The target is a RelE/ParE family toxin of a type II toxin-antitoxin system from Azospirillaceae.

Target sequence: MEVIFAPAAIADLIAIRNYIGHFNPAAARRMALRLRSATQSLADLPDRGRLRRDGARELVAVHPYVIVYDVTPPRVTILRVWHGAQNRP

Starting minibinder sequence: SKITAYEVQNILFALFLAGKFGEEAKKLIKKFIKKAGDDEELKEYLEELLKIIEEAEKEEEEEEEEQ

Folding the sequences together gives this model.
């Protein structure tokens, strides 16, 4: 299954890297690697995240960030990457 | 034969890991737009990504100037 980042999710990733990288570039790089690994896993395991009432899914594999995604076969679309304190279902 | 959104995202994520979203990322996106051919959905996606990177550069420049 193909994993695609929506433009809003790319903006979220840029903001995360810029925020963390301002204080700790190495931590920003490690966070990016963890986010890549978690989002790519959804190609094989699209049901990892919990299903929301609106039909989107949330994966909390990279604390404190929540990966919000949608599964529309043959595609998984990463919709947003939020800091957990901001995303309160 | 043509570049797919999946290939584009792999390259962009590699640039993200390297911390390089400046001129290198913009050059790659412009190249991908030319290679997209008649794939209007991919071109629109790439053009939106280019705008996001340009906006991020403006924010970094403004922060440096404020120092």
């Amino acid at each position: 299954m193909e994993v695609i980042f929506a433009p809003a999710a790319i903006a979220d990733l840029i903001a995360i890297r810029n925020y963390i990288g301002h204080f700790n570039p190495a931590a920003a790089r490690r966070m990016a690697l963890r986010l890549r690994s978690a989002t790519q896993s959804l190609a094989d395991l699209p049901d990892r995240g919990r299903l929301r009432r609106d039909g989107a899914r949330e994966l909390v594999a990279v604390h404190p960030y929540v990966i919000v995604y949608d599964v529309t076969p043959p595609r998984v679309t990463i919709l947003r990457v939020w800091h957990g304190a901001q995303n309160r279902p | 034969s043509k570049i797919t959104a999946y290939e584009v995202q792999n390259i962009l994520f590699a640039l993200f890991l390297a911390g390089k979203f400046g001129e290198e990322a913009k050059k790659l996106i412009k190249k991908f737009i030319k290679k997209a051919g008649d794939d209007e959905e991919l071109k629109e996606y790439l053009e939106e990504l280019l705008k996001i990177i340009e906006e991020a550069e403006k924010e970094e420049e403004e922060e440096e100037e404020e120092q």

All structures and outcomes described here are computed predictions, not laboratory measurements.

## Variant 1

What does F13L/A14P/E48Q do to the starting design?

It is predicted to improve binding and is carried forward. In the binder's first helix, the smaller L13 keeps target F5 but gives up packing against target L13 and R36, while P14 picks up R36. Binder F16 shifts to target I10 and I14, and the backbone of binder L17 gains a hydrogen bond to target R17, suggesting that the helix settles differently. In the third helix, Q48 meets target P7 as glutamate did.

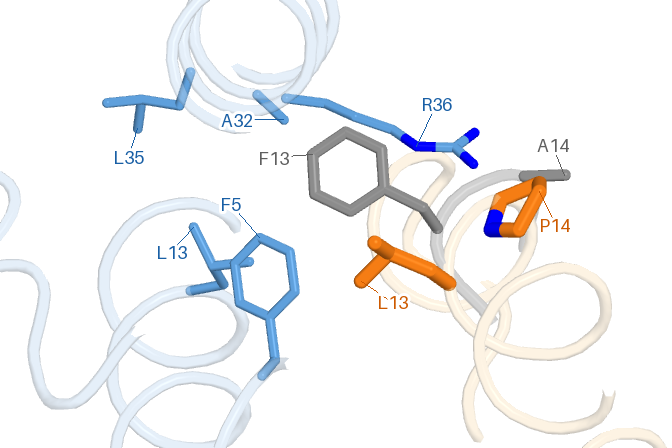
F13L and A14P, with old side chains in gray, new ones in orange, and target F5, L13, A32, L35 and R36 in blue. Each close-up shows one of several predicted models, with close polar atoms joined by dashes; the description keeps to bonds found in a majority of the models.

## Variant 2

How does N10E/Y45K/L49F/E63H fare?

It is far inferior by the score and is dropped. The binder cannot be placed reliably, so only the old contacts offer clues. In the third helix, Y45 hydrogen-bonded to the backbone of target F5, and L49 lay against target P7 and I10. Disturbing them seems a likelier cause than changing binder N10 or E63, which only grazed the target.

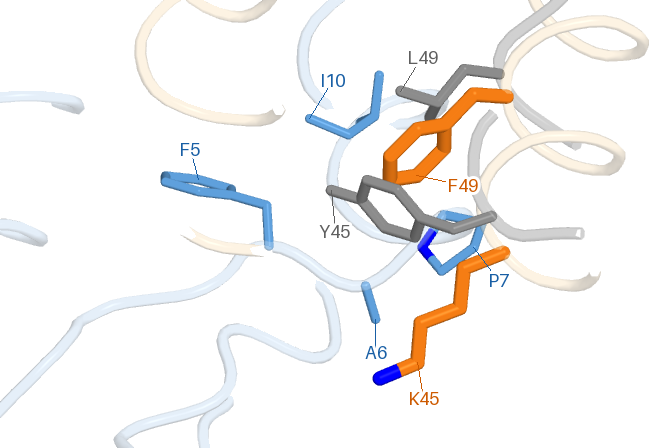
L49F and Y45K beside target F5, A6, P7 and I10.

## Variant 3

What follows from Q9M/A18I/E60M?

The modelled interaction gets much weaker, and the variant is set aside. In the first helix, M9 rests against target F5 and I10 but lacks the amide that let Q9 hydrogen-bond to the backbone of target V3 and F5. Binder position 18 also loses its backbone hydrogen bond to target R17. New packing, including binder M60 against target N18, apparently cannot replace these bonds.

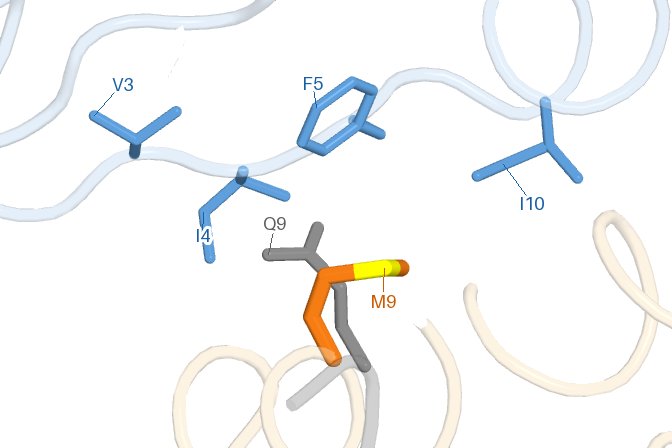
Q9M with target V3, I4, F5 and I10.

## Variant 4

How does the calculation treat Y6I/F21W/I52V/A56S?

It is disfavored, so the best design so far stands. In the third helix, the shorter V52 keeps target A11 but loses P7, a possible cost despite a new hydrogen bond from S56 to target N18. The bulkier loop residue W21 stays on target I14 and trades N18 for R17, while binder I6 retains the tyrosine's partners.

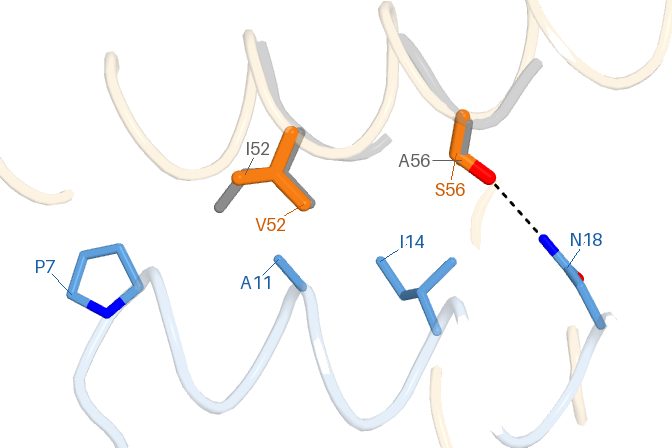
I52V and A56S near target P7, A11, I14 and N18.

## Variant 5

What is the effect of A5K/Y6L/F21M?

This variant is superior by the score and becomes the best design so far. In the first helix, K5 lies against target I4, which alanine hardly reached, and its long aliphatic stem may offset the like charge of nearby target R75. Binder L6 keeps target I4 and releases E2, while M21 in the loop keeps target I14 and releases N18. No substitution can be credited alone.

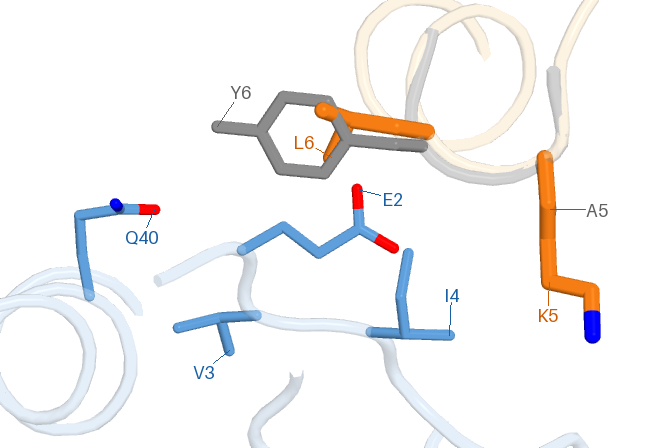
Y6L and A5K alongside target E2, V3, I4 and Q40.

## Variant 6

Where does M21I/L49F/E60R lead?

It is predicted to impair binding and is not kept. In the third helix, F49 holds target I10 but loses P7, suggesting that a rigid ring fits this patch less well than leucine. Binder K5 also loses its packing against target I4. Binder I21 still meets target I14, and R60, like the glutamate, only brushes target N18.

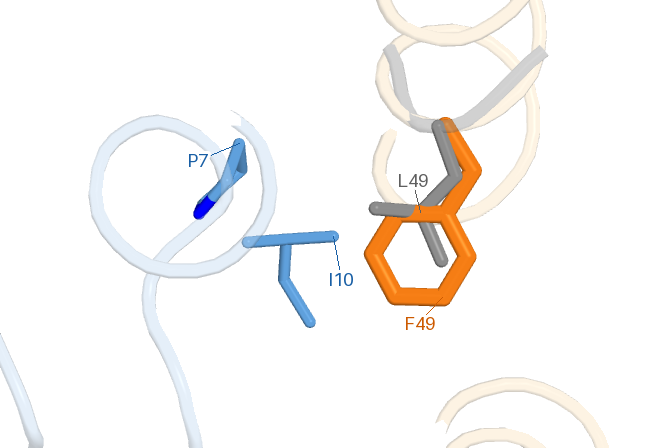
L49F next to target P7 and I10.

## Variant 7

What happens with E7D/F16I/L17E/E55K?

The modelled interaction gets stronger, and all four substitutions are retained. In the first helix, E17 forms a salt bridge with target R36, which leucine could not offer, and keeps its backbone hydrogen bond to target R17. It gives up target L13, but binder I16 adds that residue to its contacts with target I10 and I14. Charge pairing and branched hydrophobic packing plausibly share the credit, since binder D7 and K55 make no lasting contact.

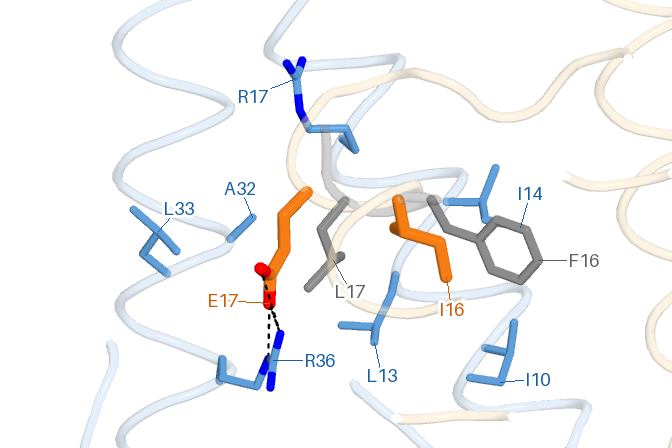
L17E and F16I among target I10, L13, I14, R17, A32 and R36.

## Variant 8

How does L6M/L13Y/P14Q/A56Q compare with the best design so far?

It is strongly disfavored by the calculation and is discarded. In the first helix, Y13 adds packing against target L13 and A32 and hydrogen bonds to the backbone of target A32 and R36. Binder M6 and Q56 gain contacts too, while Q14 makes none. However, binder E17 loses target A32, and the hydrogen bonds from binder A18 to target R17 and binder E60 to target N18 disappear. The larger side chains may shift the binder out of its earlier fit.

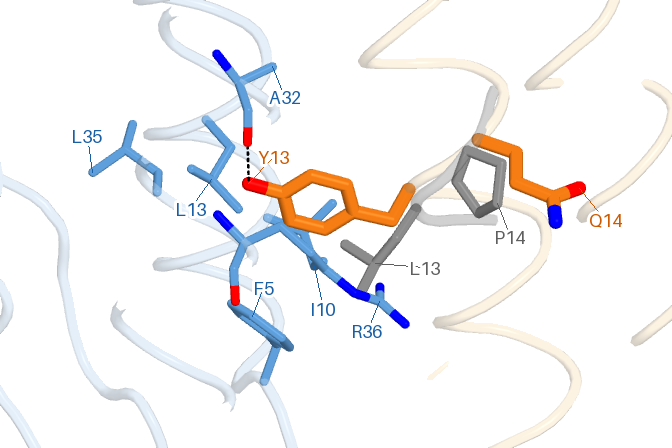
L13Y and P14Q with target F5, I10, L13, A32 and R36.

## Variant 9

What comes of L13T/L49K/E60F?

It is predicted to impair binding severely and goes no further. No dependable bound structure emerges. Previously, binder L13 lay against target F5 and R36, binder L49 covered target P7 and I10, and binder E60 hydrogen-bonded to target N18. A small polar residue and a charged one probably suit the leucine sites poorly, and a phenylalanine side chain cannot supply that bond.

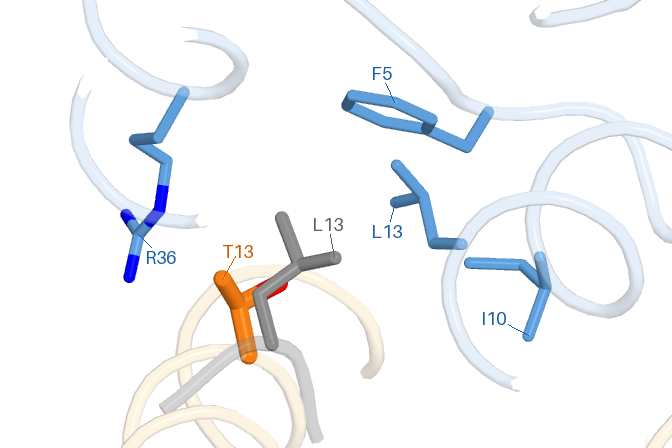
L13T, with the variant laid onto the earlier design's pose, near target F5, I10, L13 and R36.

## Variant 10

Does N10E/M21V alter the prediction?

The calculation favors it, making it the best design so far. In the loop, the compact V21 sits against target I14 just as methionine did. Position 10 in the first helix has no persistent target contact before or after. The contacts therefore leave the gain unexplained.

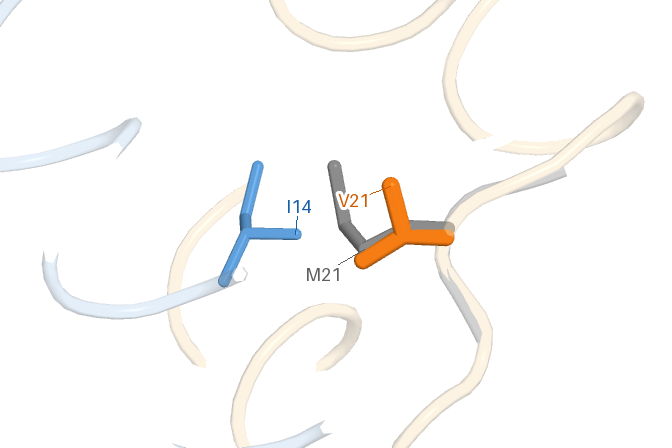
M21V beside target I14.

## Variant 11

What does I3P/E40K do?

Predicted binding is about the same, and neither substitution is adopted. Binder position 3 is in a loop and position 40 in the third helix. Neither engages the target in either version, which may be why a more rigid backbone and a reversed charge are tolerated.

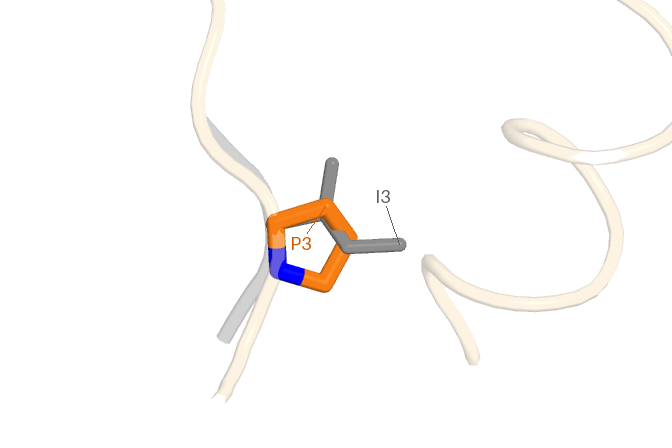
I3P, with no target residue close enough to be drawn.

## Variant 12

How does E17A/A18G/Y45N turn out?

The modelled interaction becomes far weaker, so the substitutions are rejected. The binder's placement is uncertain, but alanine at its position 17 cannot form the salt bridge with target R36. Glycine may loosen the first helix where its backbone bonded to target R17. In the third helix, N45 probably lacks the reach that took tyrosine to target F5 and P7.

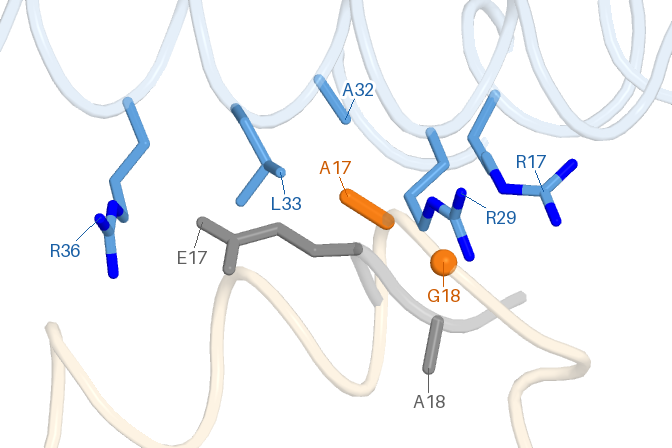
E17A and A18G with target R17, R29, A32, L33 and R36.

## Variant 13

What is the outcome of L12K/E17Y?

By the score it is greatly inferior, and it is left behind. These first-helix substitutions yield no trustworthy bound arrangement. Tyrosine removes the negative charge that paired with target R36. Binder L12 only skimmed target I10, so a lysine there might instead upset the binder's own packing or bring charge near a hydrophobic surface.

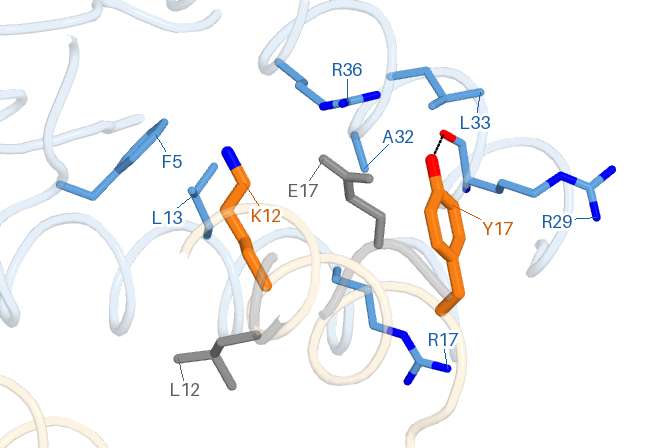
E17Y and L12K near target F5, L13, R17, A32 and R36.

## Variant 14

How does the design respond to V21M/K31R/E63A?

The modelled interaction is essentially unchanged, and the best design so far stays. Methionine in the loop meets target I14 as valine does, which cautions against crediting valine alone for variant 10. Binder R31, in the second helix, makes no sustained contact, and A63 gives up only a glancing touch on target H22.

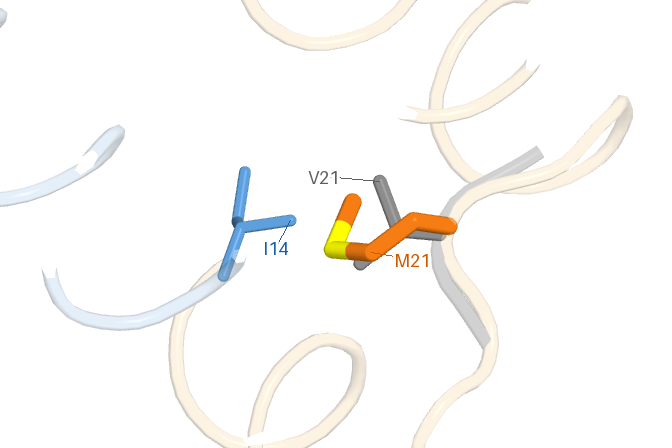
V21M next to target I14.

## Variant 15

What results from E24R/I29V/E44K?

It is roughly level by the score and is not taken up. Binder positions 24 and 29 lie in the second helix and 44 in the third, all without stable target contacts before or after. Charge reversals and a slightly smaller hydrophobic residue seem to matter little at these sites.

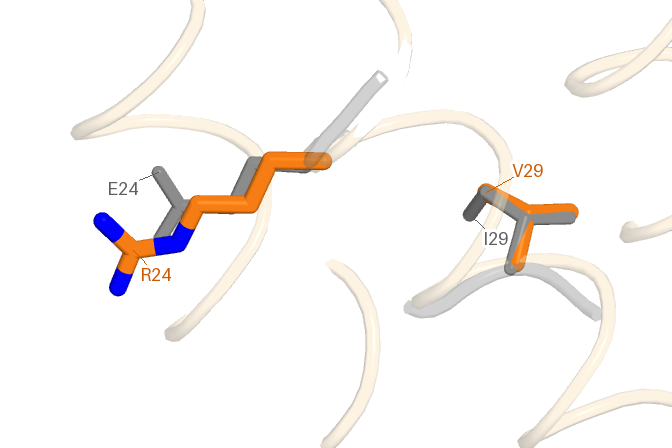
E24R and I29V, with no target residue near enough to show.

## Variant 16

How is L6W/Q9V/Y45W judged?

The calculation heavily disfavors it, and it is not retained. In the first helix, V9 touches target F5 but cannot make glutamine's hydrogen bonds to the target strand. Both V9 and W6 lose target I4, and binder I16 loses target I10. Binder W45 preserves the tyrosine's hydrogen bond and packing, so suspicion falls mainly on the first helix.

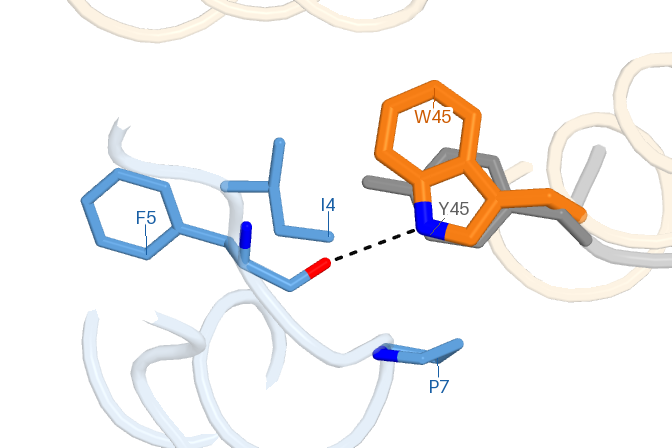
Y45W alongside target I4, F5 and P7.

## Variant 17

What does K5L/A18Q/Y45I bring?

It is predicted to impair binding greatly, leaving the best design so far in place. In the third helix, I45 has no hydroxyl for the backbone of target F5 and scarcely reaches target P7. Binder position 18 loses its backbone hydrogen bond to target R17. Binder L5 removes the like charge near target R75 but hardly meets target I4. Any of these lost contacts could contribute.

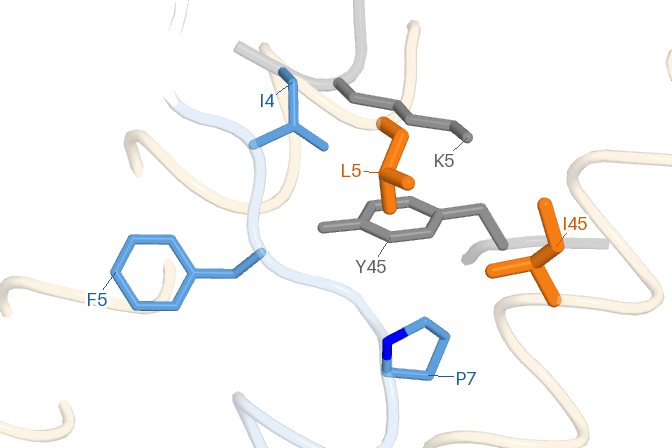
Y45I and K5L with target I4, F5 and P7.

## The resulting design

The overall best is variant 10, which combines the substitutions of variants 1, 5, 7 and 10. It is far superior to the start by the score, and its interface is predicted with confidence.

Final sequence: SKITKLDVQEILLPLIEAGKVGEEAKKLIKKFIKKAGDDEELKEYLEQLLKIIEKAEKEEEEEEEEQ

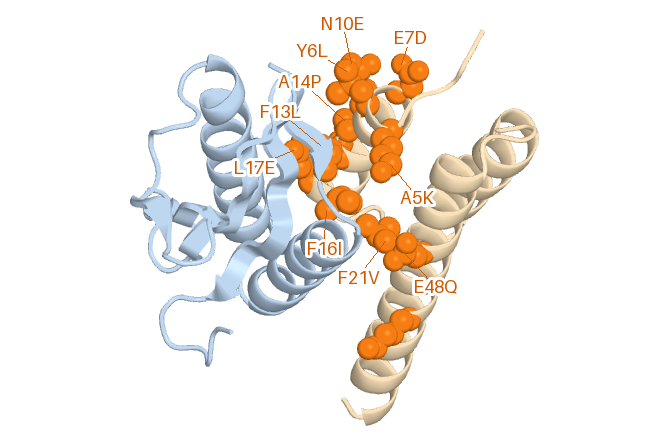
The whole final complex, with the target in pale blue, the binder in pale orange and side chains that differ from the start as orange spheres.

## What this target wants

The predictions favor hydrogen bonds to the backbone of the target's strand, from binder Q9 to target V3 and F5 and from binder Y45 to target F5. Every variant replacing either residue fares much worse, although none changes it alone.

Around these bonds, they favor mostly medium-sized aliphatic side chains: binder L6 on target I4, binder L13 on target F5, binder I16 on target I10, L13 and I14, and binder L49 and I52 around target P7. Valine or methionine at binder position 21 covers target I14.

At the target's arginines, they favor binder E17 pairing with target R36, and the backbones of binder E17 and A18 bonding to target R17. Binder E60 adds a polar contact near target N18 and H22.

Because substitutions come in groups, the warnings are inferences. The predictions argue against nonpolar residues at binder position 9, tyrosine or threonine at 13, loss of the acid at 17, replacement of A18 or Y45, and phenylalanine or lysine at 49. Extra contacts do not appear to help when they come at the cost of the established backbone hydrogen bonds.